# Reading a minibinder's interface with a death-on-curing toxin

The surface this binder covers is mostly helical, a patch of aromatic and aliphatic side chains bordered by charged residues and polar loops. It belongs to a type II toxin-antitoxin system death-on-curing family toxin from Methylobacterium.

Target sequence: MPTLPADPPIWITADEIEAINQEILSGTSEPFHVLNRGSLESAAARPLNAWAYEGEDDRIVLAVRLLEGIGQNHCFQQGNKRTAFFAALEFIERNGGEYAVNDGEDLGRLCEAVILRQAAPMELVALLRRRVRF

Starting minibinder, 71 residues: SEAARREAERVFREELAELKKLDAGSIQVGYYALFIDQQIAAGNYTLSSIRGFARFVARLVRRSLARARRR

Predicted structure:
């Protein structure tokens, strides 16, 4: 019987994603509302499920799964794309990733394109692999 | 209005300059620049949104820098 990999990622929880959304919107005029808690829990679970059931161990691939979940599930009234971006970034950083040389504008555009299904997630994986060191 | 847009652009440039003092090469600062520029171009902005999002980004940049120093 196969065993789970020995070095699991440090997961980001639905509560942490919600806190990121609330923090992004604090001090702005944008309303904070969770539209569907189940959708948020599902989005938070995407990296764990890929790791546990698909055998996916690449923290970059897992971060992109998180980005897609948050951005596409319509978890919040406002700030879904911003929350997806910063939650994915937090996931990478808490798992030991560092951004050595960065152009956040092109990364941000590609993240939005992936969320809108206008670019393939593997394009974003490729870009992040060039920008992130573990 | 045009005057409101100019004021928004002025505030945006001020906030972006302050963020770049923290870390000019930061991925978070680059995303801030992209997002606010798009919002101003689309007419979807308030001064509180420009400033509030900048404060959030500054906190994250400081956290990322602190993590790098612990390395």
């Amino acid at each position: 019987m196969p065993t789970l990999p020995a070095d699991p990622p440090i997961w980001i929880t639905a509560d942490e994603i919600e806190a990121i959304n609330q923090e992004i919107l604090s001090g702005t005029s944008e309303p904070f509302h969770v539209l569907n808690r189940g959708s948020l829990e599902s989005a938070a679970a995407r990296p764990l499920n890929a790791w546990a059931y698909e055998g996916e161990d690449d923290r970059i691939v897992l971060a992109v799964r998180l980005l897609e979940g948050i951005g596409q599930n319509h978890c919040f009234q406002q700030g879904n794309k911003r929350t997806a971006f910063f939650a994915a970034l937090e996931f990478i950083e808490r798992n030991g990733g560092e951004y050595a040389v960065n152009d956040g504008e092109d990364l941000g555009r590609l993240c939005e394109a992936v969320i809108l299904r206008q670019a393939a997630p593997m394009e974003l994986v490729a870009l992040l692999r060039r920008r992130v060191r573990f | 209005s045009e005057a409101a847009r100019r004021e928004a652009e002025r505030v945006f440039r001020e906030e972006l300059a302050e963020l770049k003092k923290l870390d000019a090469g930061s991925i978070q600062v680059g995303y801030y620049a992209l997002f606010i520029d798009q919002q101003i171009a689309a007419g979807n902005y308030t001064l509180s949104s420009i400033r509030g999002f900048a404060r959030f980004v500054a906190r994250l940049v400081r956290r990322s820098l602190a993590r790098a120093r612990r390395r």

All structures and outcomes here are computed rather than measured, with the effect of each mutation inferred from a predicted complex.

The binder's second helix lays I27, Q28 and Y31 across a patch formed by target F85, F86, L89, Y99 and L107. Its third helix sets F53 and F56 against target I24 and F86, and offers arginines to target E23, E90 and E93. Each mutant is built on the best design so far, the reference, and compared with it.

## 1. S49I

For S49I, the predicted outcome is a gain of affinity. In the third helix, serine rests against target T28, whereas isoleucine lies against target E30. Binder S48 now touches target T28 and hydrogen-bonds to its backbone, and binder Q38 bonds to target E112, although binder Q28 leaves target L89. The benefit may come from this resettling as much as from the isoleucine itself. This mutant becomes the reference.

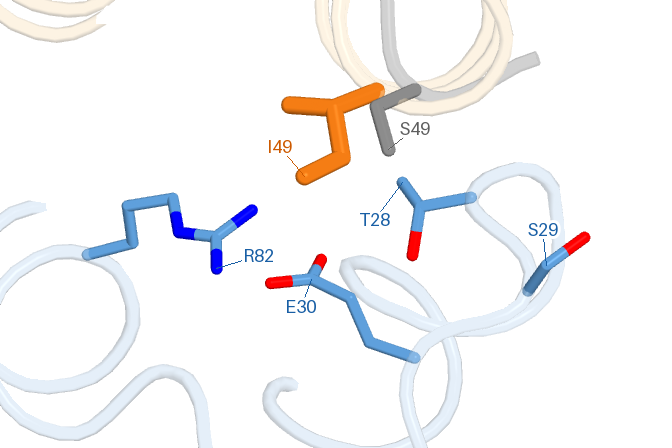
S49I beside target T28, S29, E30 and R82, with the old side chain gray, the new one orange and target residues blue. Only one of the repeated predictions is pictured each time, with dashes for its possible hydrogen bonds; a bond that most other predictions lack is treated as absent in the text.

## 2. G25A, Y31I and R59I

These mutations yield a binder predicted to grip the target less firmly than the reference. Isoleucine at 31 keeps target F85 and F86 but lacks the tyrosine's reach to R82 and G108. Loop residue 25 loses its backbone hydrogen bond with target N102, and position 59 gives up its salt bridge and hydrogen bond to target E23. Any of these losses could contribute.

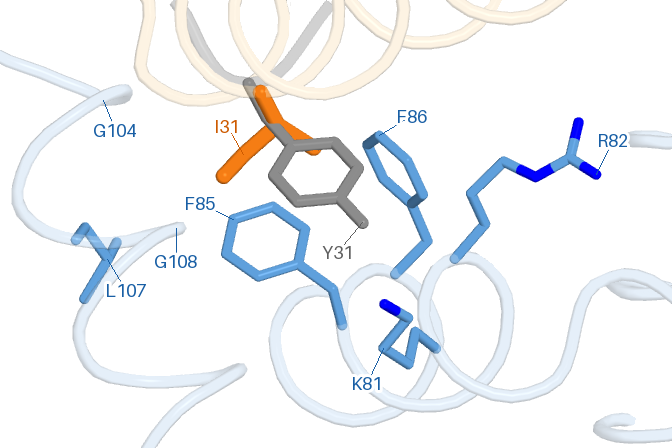
Y31I among target R82, F85, F86 and G108.

## 3. L34D, R55F and F56R

Modelling suggests that this combination severely hinders recognition of the target. In the reference, L34 lies along target E105, G108 and R109, R55 bonds to the backbone of target G27, and F56 covers target E23, I24 and F86. The mutant cannot be placed reliably, so its contacts are unknown. Putting charges at two nonpolar packing positions is a plausible cause.

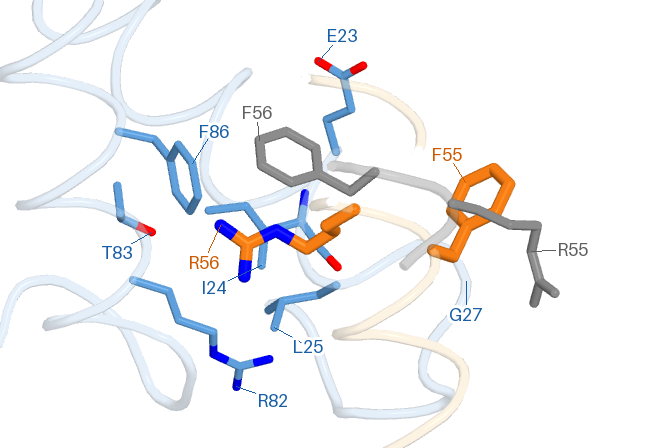
F56R and R55F, overlaid on the reference pose, near target E23, I24, G27 and F86.

## 4. F35Y, S48D and F56L

The thing to know about this trio is that it greatly weakens the predicted interaction. Tyrosine at 35 stays on target R82 and adds a hydrogen bond, but aspartate at 48 loses the bond to the target T28 backbone. Leucine at 56 no longer reaches target F86, and binder F53 comes off target I24. A loosened third helix may be responsible, though no single mutation can be blamed.

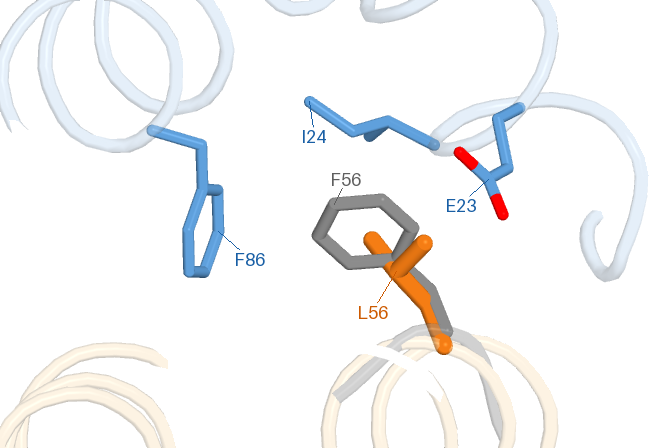
F56L with target E23, I24 and F86.

## 5. I27G

The I27G mutant is expected to bind far less tightly than the reference. Isoleucine sits among target L89, Y99 and L107, while glycine only grazes the patch. Removing the side chain probably leaves nonpolar surface uncovered, and glycine may also destabilize the second helix. Distant contacts go too, including the salt bridge from binder R71 to target E98.

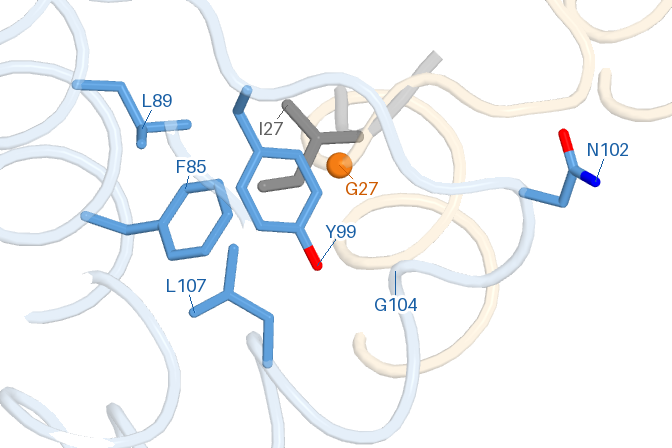
I27G facing target F85, L89, Y99 and L107.

## 6. Q38E

When you put Q38E into the binder, predicted affinity holds. This second-helix glutamine hydrogen-bonds to target E112, and glutamate replaces that bond with neighbouring negative charges. New contacts from binder I27 to target N102 and binder A33 to target E105 may compensate, or the bond may be worth little. The reference keeps Q38.

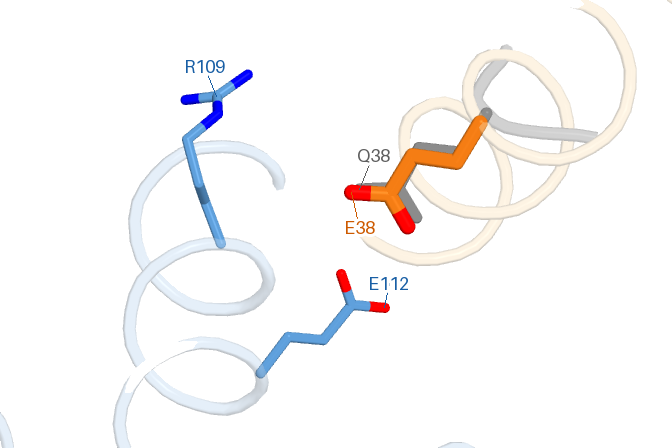
Q38E next to target R109 and E112.

## 7. I27K, Y31W and S64Y

Here the predicted outcome is a large loss of affinity. In the reference, I27 and Y31 cover the hydrophobic patch and S64 hydrogen-bonds to target E93. No trustworthy arrangement emerges for the mutant. Lysine would bring a charge into nonpolar surroundings, and the larger rings might crowd the interface, but both ideas are conjecture.

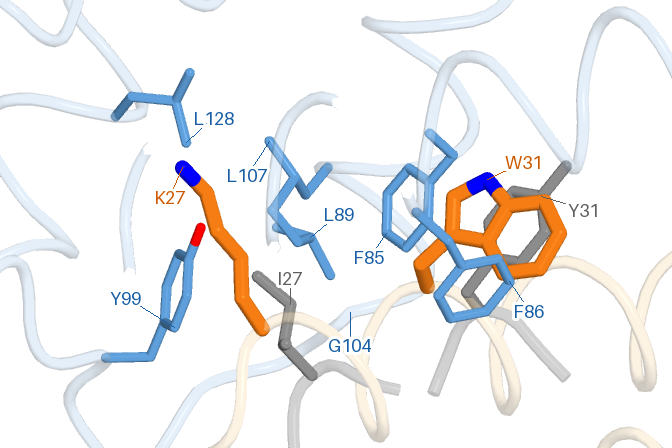
Y31W and I27K, superposed on the reference pose, with target F85, F86, L89, Y99 and L107.

## 8. L34H, F56T and L60I

This set gives a binder expected to hold the target about as firmly as the reference. Histidine preserves the packing at 34 and adds a hydrogen bond to target E112, while isoleucine at 60 stays on target F86. Threonine at 56 loses target F86 but still touches E23 and I24, bonding to the E23 backbone. A ring at 56 thus seems dispensable, at least in this company. None of these mutations is kept.

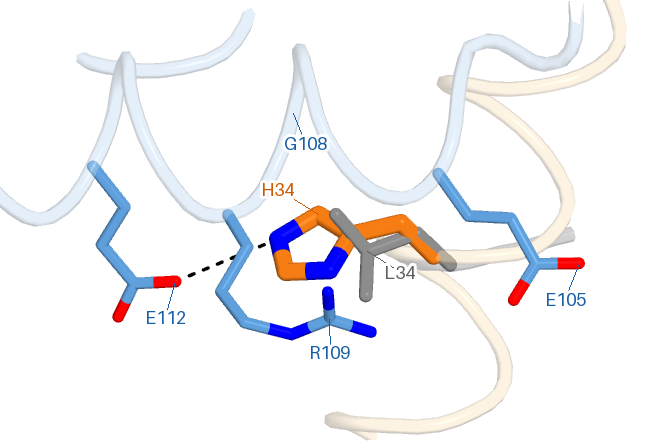
L34H alongside target E105, G108, R109 and E112.

## 9. I27Y, A33R and S48M

The prediction is that these mutations have little effect on recognition. Tyrosine at 27 covers target F85, L89 and Y99 and hydrogen-bonds to E93, so the site appears to have room for a ring. Arginine at 33 forms a salt bridge with target E105, while methionine at 48 lies on target T28 and S29 without serine's hydrogen bond. The added contacts bring no net advantage, and the reference stands.

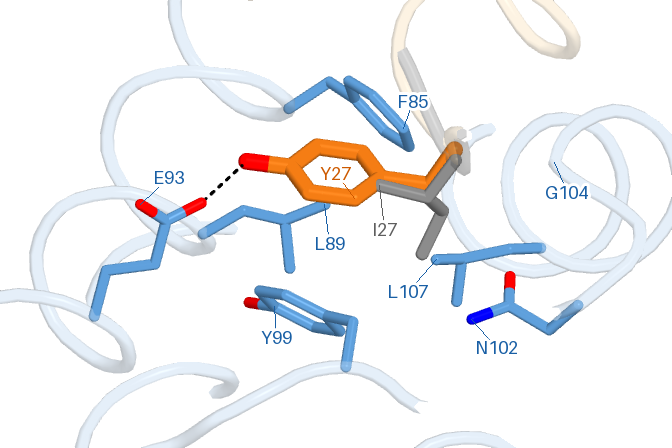
I27Y among target F85, L89, E93 and Y99.

## 10. G25M, A33H and R67K

The main point about this mutant is that it leaves the modelled interaction about where it was. Position 25 loses its backbone bond with target N102, while histidine at 33 gains a hydrogen bond to target E105. Lysine at 67 keeps arginine's salt bridge to target E93 but drops the one to E90. These changes may cancel or may each be minor, and none is carried forward.

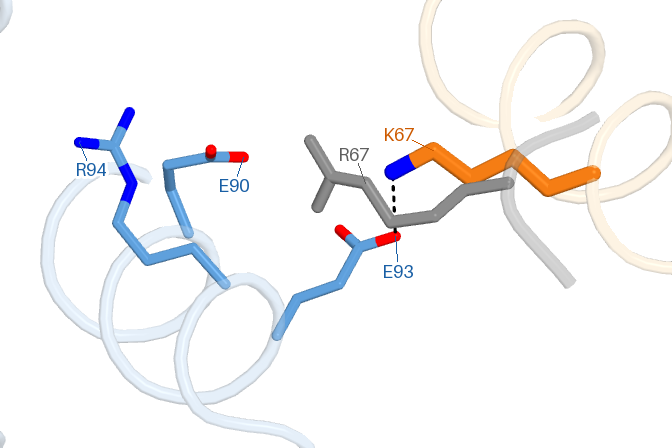
R67K near target E90, E93 and R94.

## 11. I49D

The I49D mutant is predicted to bind about as well as the reference. Aspartate gives up the packing on target E30 and sits near its negative charge, but hydrogen-bonds to both the side chain and backbone of target S29. Binder S48 lets go of target T28. This loop apparently accepts polar bonding in place of packing, so hydrophobicity cannot be the whole story at 49. Isoleucine stays.

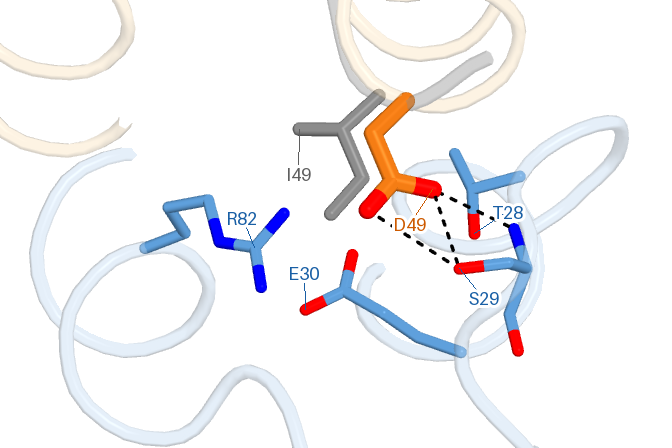
I49D beside target T28, S29, E30 and R82.

## 12. F35D

With F35D in the binder, computed affinity falls. Both side chains touch target R82 from the second helix, but aspartate forms no salt bridge despite its complementary charge. An aromatic ring offers arginine a broad face to lie against, which a small, strongly hydrated carboxylate probably cannot replace.

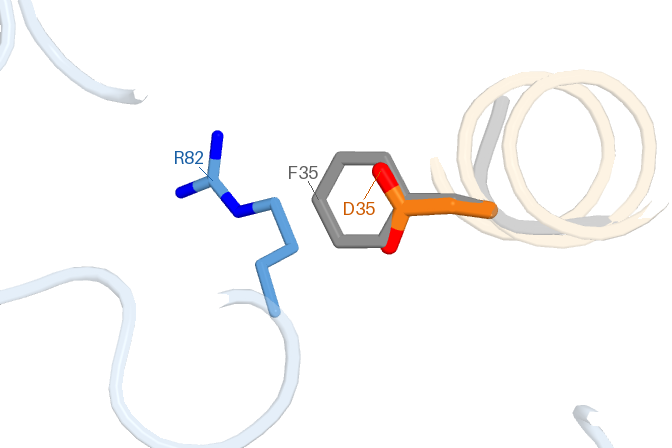
F35D with target R82.

## 13. I27P, T46D and L60R

For this combination, the prediction is a gain of affinity. Proline, often well tolerated near the start of a helix, keeps position 27 on target Y99 and L107 and trades L89 for D103. Binder G25 makes a backbone bond with target D103, binder Q28 regains target L89, and binder Y31 reaches target E112.

Loop position 46, previously without a steady partner, now hydrogen-bonds to target S29. Arginine at 60 retains target F86 and adds a salt bridge to E90, although binder R59 loses its bridge to target E23. The credit cannot be divided from this mutant alone, and all three mutations pass into the new reference.

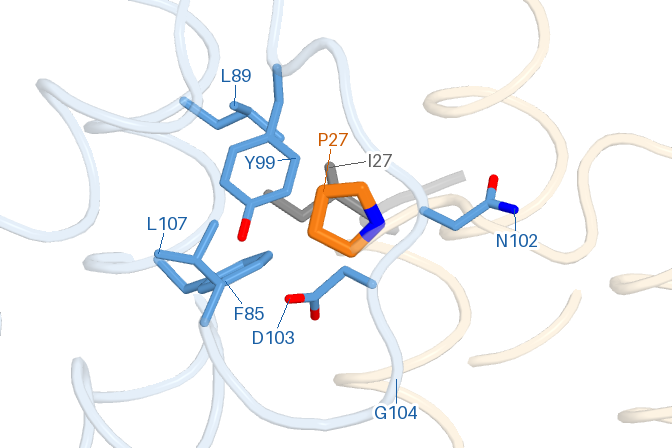
I27P among target L89, Y99, D103 and L107.

## 14. R59K

R59K produces a binder whose predicted grip is about as firm as the new reference's. Arginine here only brushes target E23, and lysine restores a salt bridge to it. Exposed ion pairs compete with water, which may be why this one brings no clear benefit. The reference retains R59.

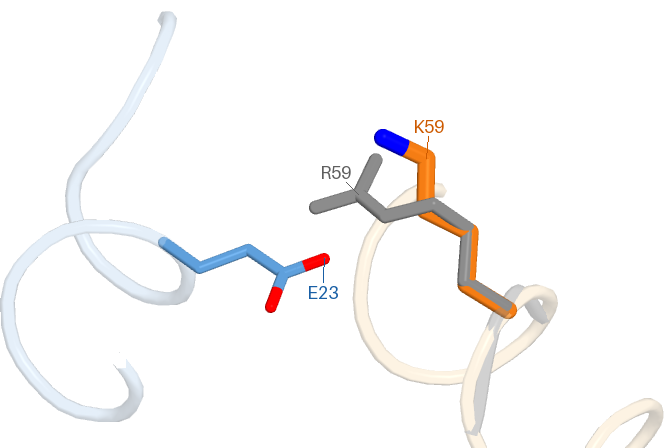
R59K opposite target E23.

## 15. S48E, F56S and R60E

The model indicates that these mutations hinder recognition. Serine at 56 swaps the ring's packing for hydrogen bonds to the backbone of target E23 and I24. Glutamate at 60 still touches target F86, but replaces a salt bridge with likely repulsion from target E90 and E93. Glutamate at 48 bonds to target S29 and leaves T28, while binder P27 slips from target D103 and L107. Lost packing and mismatched charge may both contribute.

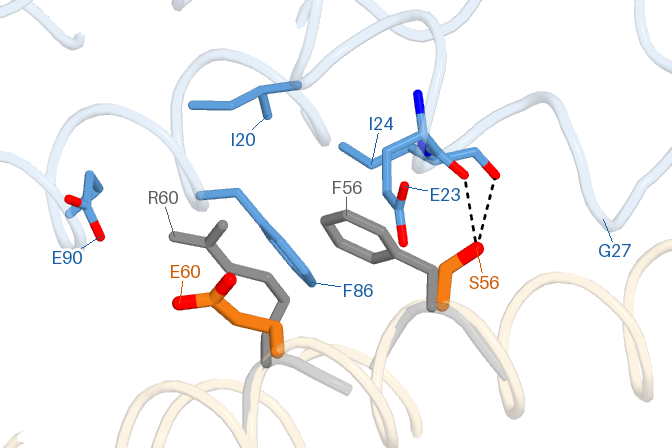
F56S and R60E with target E23, I24, F86 and E90.

## 16. A24P, Q28Y and R63K

What matters about this set is that the predicted interaction is essentially unchanged. Tyrosine at 28 extends glutamine's coverage of target F86 and L89 to F85 and E93, hydrogen-bonding to the latter. Binder P27, however, loses target D103 and L107, perhaps offsetting that gain. Lysine at 63 keeps the bridge to target E90, and loop residue 24 remains peripheral. The set is not adopted.

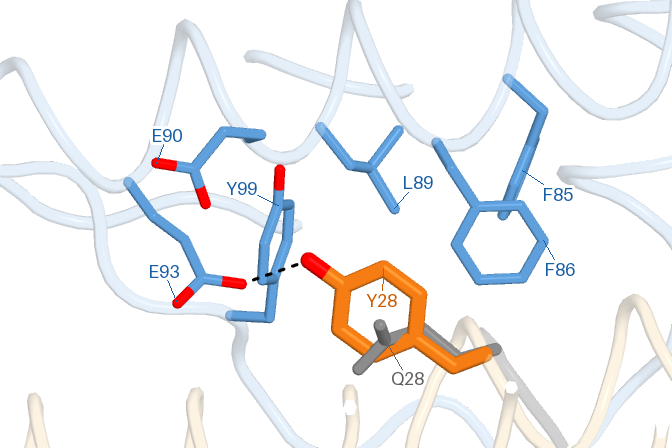
Q28Y near target F85, F86, L89 and E93.

## 17. R60Q

The R60Q mutant should, by prediction, bind about as tightly as the reference. Glutamine keeps the contact with target F86 and loses the salt bridge to E90. That bridge therefore seems dispensable, and is unlikely on its own to explain the gain in mutant 13. Arginine remains in the reference.

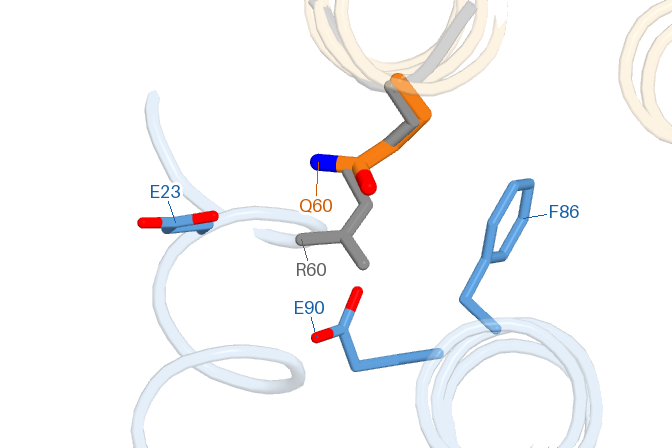
R60Q with target E23, F86 and E90.

## 18. P27R, F35I and D46E

Put these into the binder and predicted affinity drops. Arginine at 27 lies on target L89 and Y99 and pairs with E93, but leaves D103 and L107. Isoleucine at 35 scarcely reaches target R82, and binder L34 loses target E105, while glutamate at 46 preserves the bond to target S29. The reduced contact at 35 echoes F35D, though its share of the loss is uncertain.

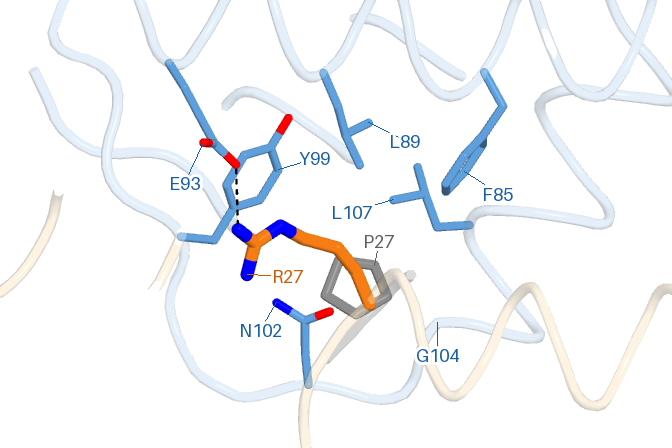
P27R among target L89, E93, Y99 and L107.

## 19. A24P

For A24P alone, the predicted outcome is no real change in affinity. Alanine and proline both merely skim target D103 from the binder's loop, so there is presumably little to gain or lose. The reference keeps alanine.

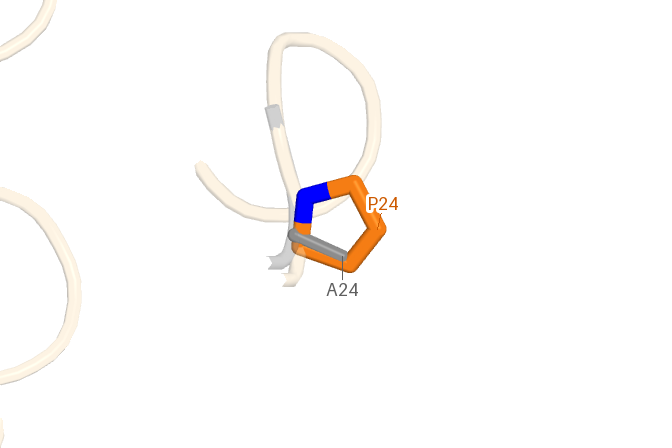
A24P, with no target residue near enough to be drawn.

## What this target wants from a binder

The best design is mutant 13, which carries I27P, T46D, S49I and L60R and is predicted to bind far better than the starting design.

Final sequence: SEAARREAERVFREELAELKKLDAGSPQVGYYALFIDQQIAAGNYDLSIIRGFARFVARRVRRSLARARRR

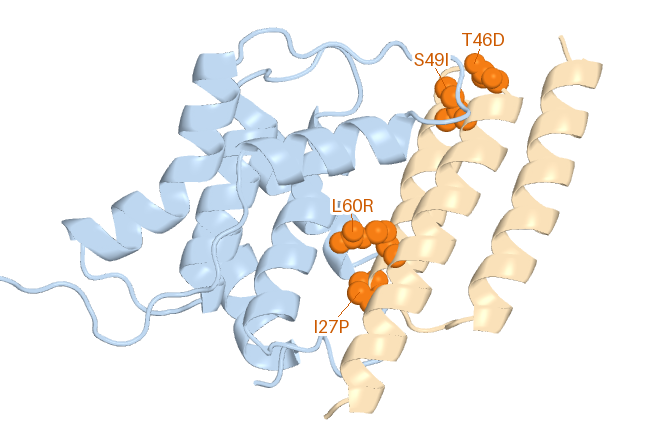
The final complex, with the target pale blue, the binder pale orange and side chains that differ from the start as orange spheres.

The predictions favor a second helix that covers the target's hydrophobic patch. Binder position 27 needs a side chain that packs near target Y99: isoleucine serves, as do proline and tyrosine in the combinations tested. Glycine is very costly there, and lysine and arginine appear only in poorer combinations. Phenylalanine at 35, against target R82, is preferred to aspartate. Binder Y31 also looks worth keeping, though it is never changed alone.

On the third helix, the favored design covers target I24 and F86 with F53 and F56. Position 53 is untested, and position 56 accepts threonine in one combination, while arginine, leucine and serine occur in weaker ones. Position 60 touches target F86 with either arginine or glutamine, to similar effect. At the target's T28 to E30 loop, isoleucine at 49 outranks serine and aspartate does about as well as isoleucine, while the best design also bonds D46 to target S29.

Facing target E90 and E93, the predictions favor basic or neutral side chains, and an acid at 60 is probably best avoided. Individual salt bridges come and go with little computed effect, so avoid giving up packing at positions 27, 31 or 35 to make one.